# Fitting a minibinder to the edge of a MaoC-like domain

An exposed β-strand poses a mixed chemical problem: its backbone offers hydrogen bonds, but a partner must also suit the greasy and charged side chains around it. Here the strand belongs to the target, a MaoC-like domain-containing protein from unclassified Candidatus Rokubacteria, and the partner is an 85-residue minibinder.

Target sequence: MPRYYFEDFKVGDAWVFGTWSLSKEEMLAFAREHDPQPIHADEAAAARTPFGGVIASGWQTTLRCIRMFVDGLMAETAGLASPGLDELRWHKPVRAGEVISARAEVIEVGESRSRPDRGRVHFLISGVDAGGEPVMSAKGFFFVARRPPAQP

Starting binder: SLSPTERLAIVMLKYARYLAEEKGWSQEQVKKRMAELLEFLKKRGAGKGIEFDSKHLTVKFRANPETAKAIEEVLKSEELKKFLQ

Folding the sequences together gives this model.
């Protein structure tokens, strides 16, 4: 049974789901499999760029934040899927050992015109560095079921 | 930059993970200790609008400018440092 329904989300609600970091080995493995650009997958090549070394794939940073968002909130929410993201941004490079906080905030709630049994909850999902600056942000909404009517 | 409430939330989560992962406390032990921490914060005017979820190790909050100063003072305090030992 889900713990949270559409009515439980209000604009301004926010969560911190904890922190994550990546080892260089994790970054290289992910990049070699999923995003093998030299700046992510090849230490020697990356060292010759303005970055001075490998930086994490933006996809990996996104998946770390999304996993924590799921584990901390959406796994217990009456979710009915999401049509995707409205925006995804990788604001800053993330380096091995950097500690990133995963968070989310409700930025909008709205009715579903075609499906009255649900609403739309719009999230800003972010990874932020120790100084509070975003390294990654994503905006998108989830359909969330309304609380079932009370039993007759 | 992170708000005072967000910085406090991060401190709370680091403590909860330390209890669970390094000290090996059960979910119920962590829940009880984190309830004590919330009460400690409430007595100092720093706990308003903050909820802890022991099952998922998550802090829910709403930013509150009226508590920001109290939160800053608690974050610097020796009493909090001792509590988190």
């Amino acid at each position: 049974m889900p713990r949270y329904y559409f009515e439980d989300f209000k604009v301004g609600d926010a969560w911190v789901f904890g922190t994550w970091s990546l080892s260089k080995e994790e970054m290289l493995a992910f990049a070699r499999e999923h995003d093998p650009q030299p700046i992510h997958a090849d230490e020697a090549a990356a060292a010759r760029t303005p970055f001075g070394g490998v930086i994490a794939s933006g996809w990996q940073t996104t998946l770390r934040c999304i996993r924590m968002f799921v584990d901390g909130l959406m796994a217990e929410t009456a979710g009915l899927a999401s049509p995707g993201l409205d925006e995804l941004r990788w604001h800053k490079p993330v380096r091995a050992g950097e500690v990133i906080s995963a968070r989310a905030e409700v930025i909008e709630v709205g009715e579903s015109r075609s499906r009255p049994d649900r609403g739309r909850v719009h999230f800003l999902i972010s990874g932020v560095d120790a100084g509070g600056e975003p390294v990654m942000s994503a905006k998108g909404f989830f359909f969330v079921a309304r609380r079932p009517p009370a039993q007759p | 930059s992170l708000s005072p409430t967000e910085r406090l939330a991060i401190v709370m989560l680091k403590y909860a993970r330390y209890l669970a992962e390094e000290k090996g406390w059960s979910q119920e032990q962590v829940k009880k200790r984190m309830a004590e921490l919330l009460e400690f914060l409430k007595k100092r005017g720093a706990g308003k609008g903050i909820e802890f979820d022991s099952k998922h190790l998550t802090v829910k909050f709403r930013a509150n400018p009226e508590t920001a100063k109290a939160i800053e003072e608690v974050l610097k305090s020796e009493e909090l440092k001792k509590f988190l030992q």

All structures and binding outcomes here come from prediction, not from experiment. Each trial makes one substitution in the template, meaning the best binder so far, and is judged against it.

## 1. Ser1 to His

Q: The binder's Ser1 grazes the target's Gly131, Gly132 and Glu133. Is changing it to His harmful or helpful to the complex?

A: Neither; the prediction is roughly neutral, and the template stays. His1 forms a backbone-to-backbone hydrogen bond with target Gly131, which may be worth little at a mobile chain end.

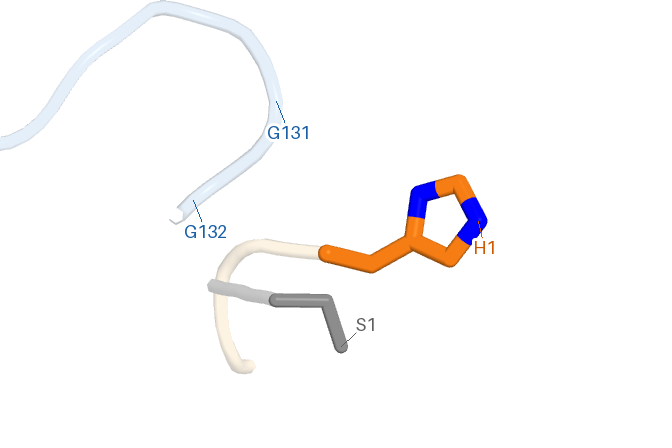
Ser1 to His near Gly131 and Gly132, with the old side chain gray, the new one orange and target residues blue. Here and below, any dashes link polar atoms that lie close in one sampled model; the text counts only contacts that most of the models share.

## 2. Asp53 to Leu

Q: Asp53, on the binder's first strand, forms a salt bridge with target Arg3 and lies near the like-charged target Glu76. What consequence does substituting Leu have for binding?

A: Predicted binding becomes far weaker, so Asp53 stays. No reliable bound arrangement emerges. Losing the salt bridge probably outweighs any relief from repulsion.

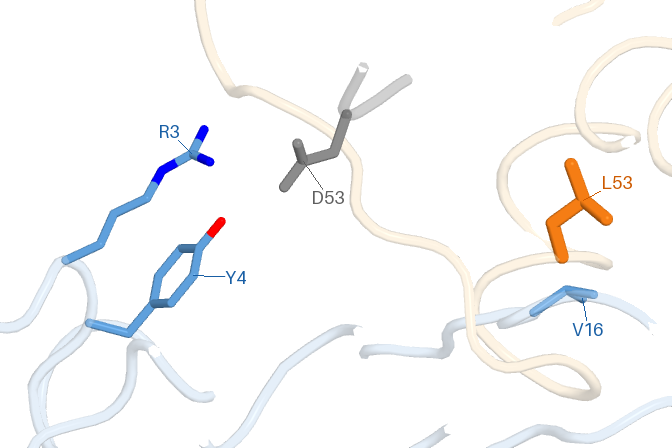
Asp53 to Leu, laid onto the template's pose beside target Arg3, Tyr4 and Val16.

## 3. Asp53 to Ile

Q: What is Ile likely to do to binding when it replaces the same Asp53, the partner of target Arg3?

A: Likely diminish it greatly; the template is unchanged. Again the model cannot place the binder with confidence. Two differently shaped hydrophobic side chains fare alike, suggesting that the missing carboxylate is what matters.

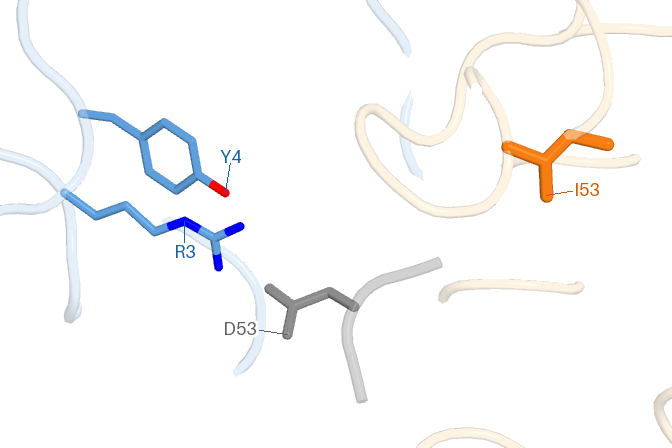
Asp53 to Ile, laid onto the template's pose beside target Arg3 and Tyr4.

## 4. Lys60 to Arg

Q: Lys60, on the binder's second strand, rests against target Trp15 and Asp13, forming a salt bridge with the latter. Is Arg harmful or helpful here?

A: Neither, by prediction, so Lys60 remains. Arg60 keeps the bridge and the Trp15 contact, and adds a hydrogen bond to the backbone of target Asp8. One long, positive side chain seems to stand in for another.

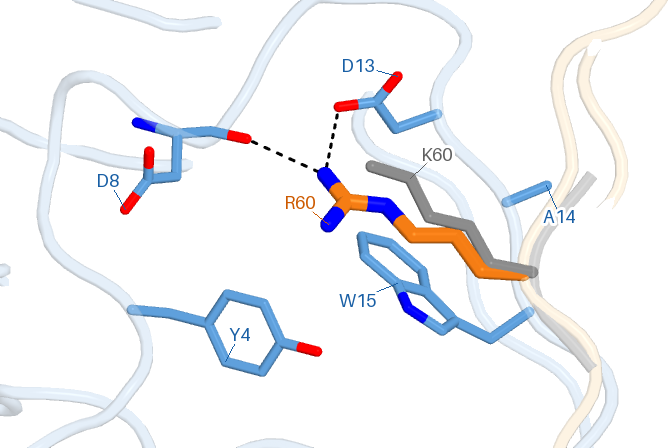
Lys60 to Arg, with target Asp8, Asp13 and Trp15.

## 5. Lys60 to Asn

Q: What consequence does Asn have in place of Lys60, the neighbor of target Asp13 and Trp15?

A: Modelled binding becomes much weaker, and the template keeps Lys. The variant has no dependable pose. Short, neutral Asn probably lacks both the reach along Trp15 and the attraction to Asp13 that Lys and Arg share.

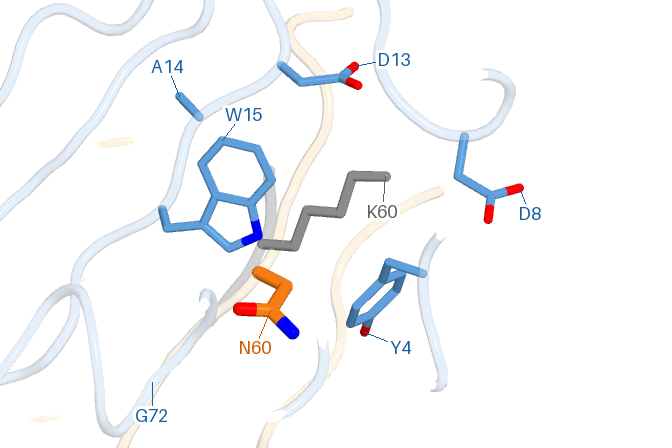
Lys60 to Asn, with target residues including Asp13 and Trp15.

## 6. Leu13 to Lys

Q: Leu13, in the binder's first helix, sits against target Val16. What is Lys here likely to do to binding?

A: Likely diminish it sharply, so the substitution is dropped. The prediction settles on no convincing complex. A plausible reason is the cost of stripping water from a charged group beside a nonpolar surface.

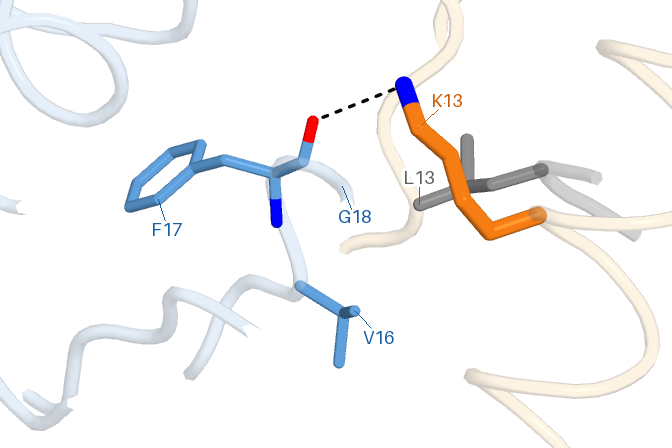
Leu13 to Lys, with target Val16, Phe17 and Gly18.

## 7. Ala9 to Gly

Q: Ala9, a turn earlier in that helix, also touches target Val16. Is Gly harmful or helpful to the complex?

A: Neither; the computed effect is about neutral, and Ala9 stays. Gly9 has no lasting contact with the target, so the lost methyl group appears to contribute little.

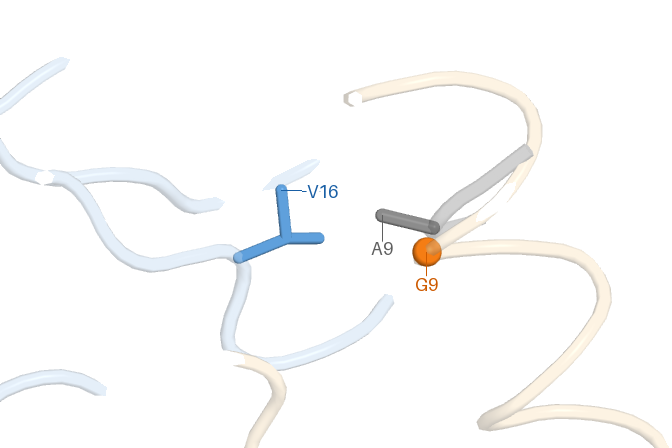
Ala9 to Gly, with target Val16.

## 8. Ser1 to Arg

Q: The binder's Ser1 only skims target Gly131 through Glu133. What consequence does Arg have here?

A: None of note; predicted binding and the template are unchanged. Arg1 brushes the two glycines without pairing with Glu133, so its charge apparently goes unused. Elsewhere, binder Glu6 settles against its salt-bridge partner, target Arg103.

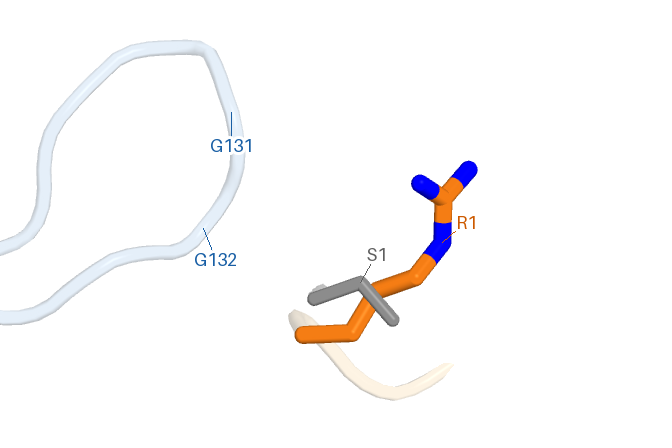
Ser1 to Arg, with target Gly131 and Gly132.

## 9. Thr58 to Asn

Q: Thr58, on the binder's second strand, lies against target Trp15 and Phe17. What is Asn likely to do to binding?

A: Likely nothing, and the template stands. Asn58 keeps Phe17, loses Trp15 and hydrogen-bonds to the backbone of target Gly72, while binder Glu6 again meets target Arg103 more fully. The new bond may offset the lost packing.

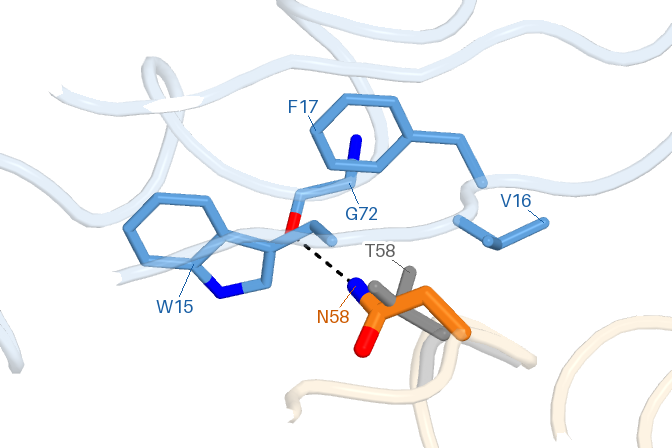
Thr58 to Asn, with target Trp15, Phe17 and Gly72.

## 10. Ser1 to Thr

Q: Is Thr harmful or helpful in place of Ser1, with its glancing contact on target Gly131 through Glu133?

A: Neither, in the model, so Ser1 stays. Thr1 just reaches Gly131 and Gly132. With His, Arg and Thr all neutral, this terminal side chain seems to matter little.

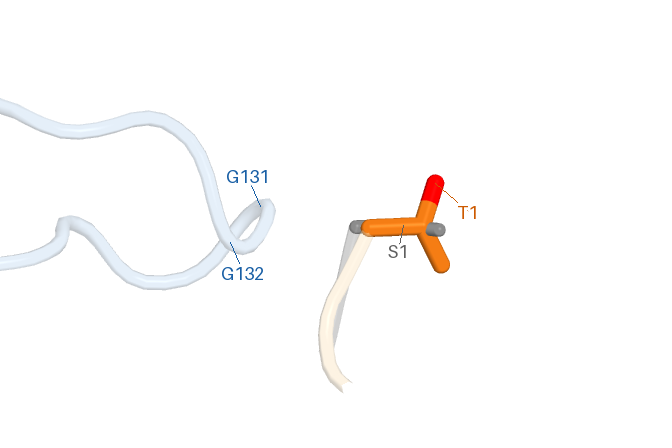
Ser1 to Thr, with target Gly131 and Gly132.

## 11. Thr58 to Val

Q: The binder's Thr58 contacts the aromatic target residues Trp15 and Phe17. What consequence does Val have for binding?

A: Predicted binding becomes stronger, and Val58 enters the template. It touches both aromatics and target Gly72. Val keeps Thr's branched shape but swaps a hydroxyl for a methyl, which probably suits this greasy patch better than either polar residue. Binder Glu6 also gains packing against target Arg103, though neutral variants share that change.

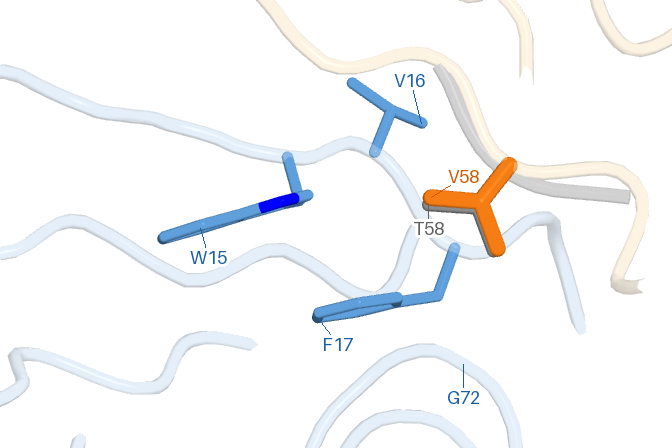
Thr58 to Val, with target Trp15, Phe17 and Gly72.

## 12. Arg62 to Glu

Q: Arg62, in a binder loop, hydrogen-bonds to the backbone of target Val11 and forms a salt bridge with target Asp13. What is Glu likely to do to binding?

A: Likely diminish it severely, so Arg62 stays. Glu62 pairs with target Lys10 but gives up both earlier interactions and puts a negative charge near Asp13. The new salt bridge apparently cannot repay those costs.

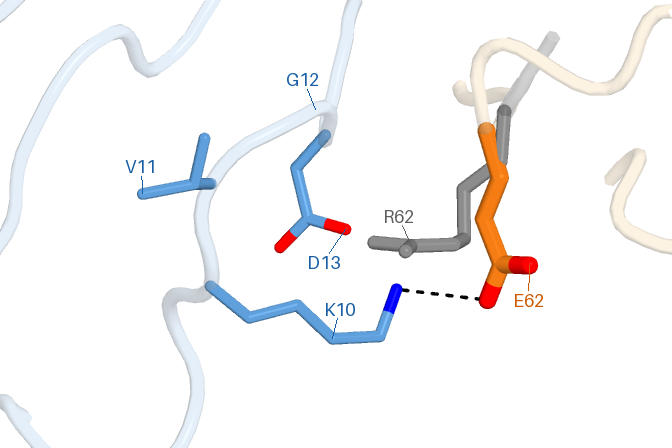
Arg62 to Glu, with target Lys10, Val11, Gly12 and Asp13.

## 13. Leu2 to Gln

Q: Leu2, in the binder's opening loop, leans on target Gly132. Is Gln harmful or helpful to the complex?

A: Helpful, by prediction, and Gln2 joins the template. It lightly touches target Val128 and Gly132, while binder Arg62 gains contact with target Gly12. These contacts do not clearly explain the gain, though a polar side chain may be more comfortable at the interface's rim.

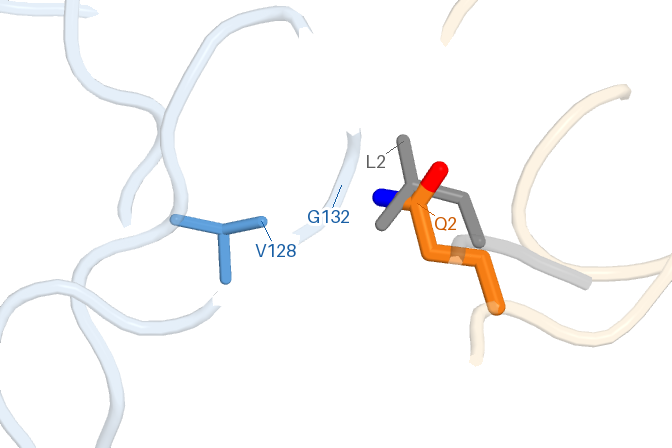
Leu2 to Gln, with target Val128 and Gly132.

## 14. Glu51 to Ser

Q: Glu51, on the binder's first strand, has no persistent target contact. What consequence does Ser have for binding?

A: None; computed binding is about the same, and Glu51 is retained. Ser51 does not engage the target either, which probably explains why losing this charge matters so little.

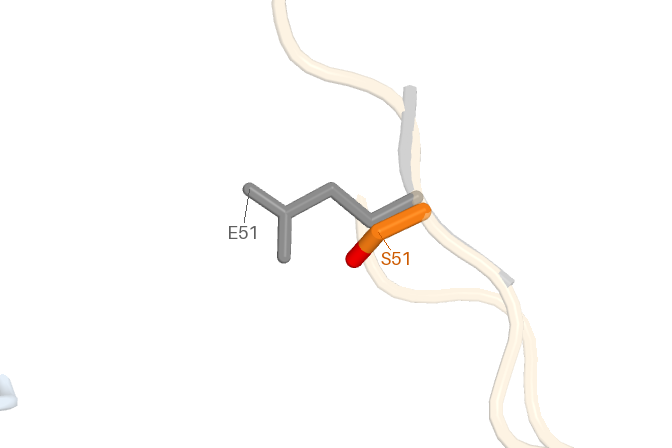
Glu51 to Ser, with no target residue near enough to draw.

## 15. Arg17 to Leu

Q: The binder's Arg17, in its first helix, hydrogen-bonds to the backbone of the target's Phe17. What is Leu likely to do to binding?

A: Likely diminish it, so Arg17 stays. Leu's side chain cannot make that bond and only grazes target Gly18. Target Val16 gains packing from binder Val59 but loses it from Ile10 and Phe61, and binder Arg62 leaves target Gly12. The hydrogen bond may help seat the helix.

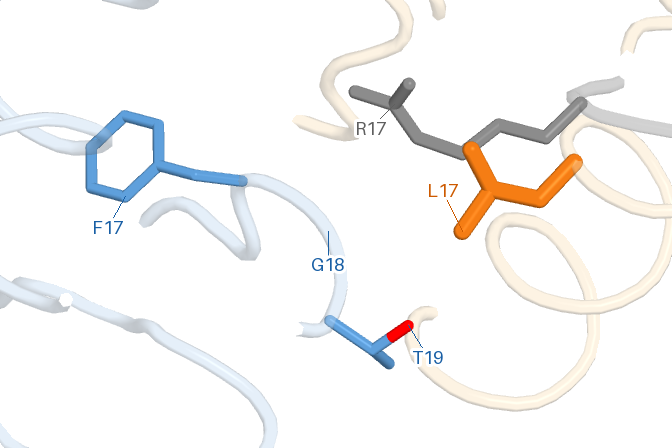
Arg17 to Leu, with target Phe17, Gly18 and Thr19.

## 16. Leu13 to Ala

Q: In the current template, Leu13 lies across target Val16, Phe17 and Gly18. Is Ala harmful or helpful to the complex?

A: Helpful, in the model, and Ala13 is carried forward. It touches only Val16, while binder Lys14 now reaches target Thr19. Binder Lys60 loses its salt bridge to target Asp13, and binder Phe61 its contact with Val16. A small nonpolar residue may let the helix fit better than bulky Leu or long, charged Lys does.

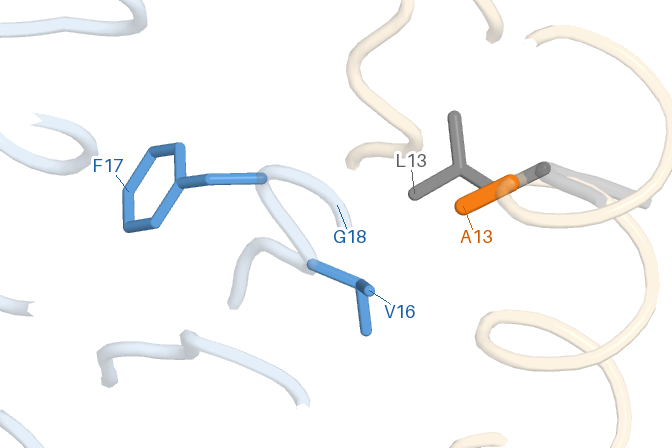
Leu13 to Ala, with target Val16, Phe17 and Gly18.

## 17. Leu57 to His

Q: Leu57, on the binder's second strand, makes faint contact with target Val16 and Phe17. What consequence does His have for binding?

A: Essentially none is predicted, so Leu57 remains. His57 is just as peripheral, which probably explains the tolerance. Elsewhere, binder Ala9 replaces Ala13 against Val16, and binder Asp53 comes near the like-charged target Glu76.

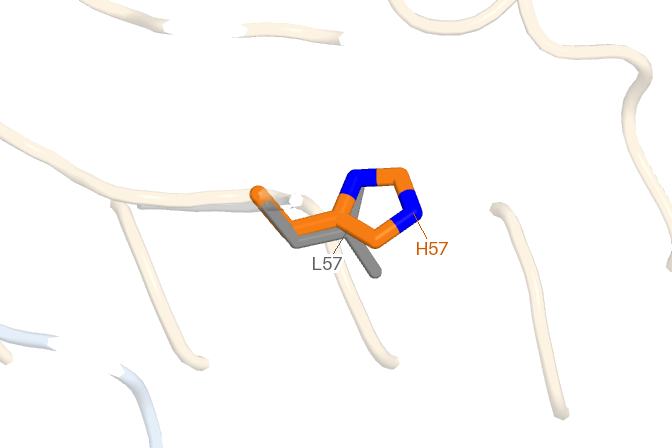
Leu57 to His, with no target residue near enough to draw.

## What this target wants from a binder

The best design combines Thr58 to Val, Leu2 to Gln and Leu13 to Ala. It is predicted to bind far better than the start, with a confidently modelled interface.

Final binder: SQSPTERLAIVMAKYARYLAEEKGWSQEQVKKRMAELLEFLKKRGAGKGIEFDSKHLVVKFRANPETAKAIEEVLKSEELKKFLQ

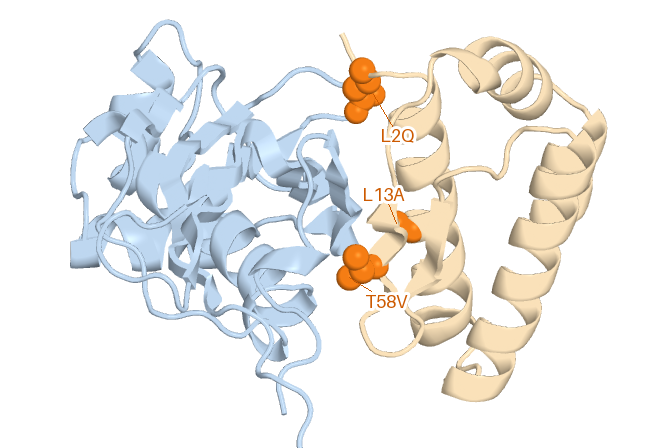
The final complex, with the target pale blue, the binder pale orange and side chains that differ from the start as orange spheres.

The predictions favor a binder strand paired with the target's edge, Val59 and Phe61 making backbone hydrogen bonds to target Val16 and Ala14. Beside that pairing, binder position 58 does best with nonpolar Val against target Trp15 and Phe17. In the binder's helix, they favor small Ala at position 13 and, at 17, an Arg that reaches the target's backbone. Gln is preferred to Leu at position 2, for uncertain reasons.

Around this core, the models favor complementary charges: binder Asp53 opposite target Arg3, and Arg62 and a long, positive residue at 60 near target Asp13. The final Lys60 keeps its packing without a salt bridge, so its reach may matter as well as its charge. Binder Glu6 and Lys55 pair with target Arg103 and Glu76, and binder His56 bonds to the backbone of target Asp71, but these positions are untested.

Binder positions 1, 9, 51 and 57 tolerate the substitutions tried. The changes to avoid, by prediction, are a hydrophobic residue at 53 or 17, a short neutral one at 60, a negative charge at 62 and Lys at 13.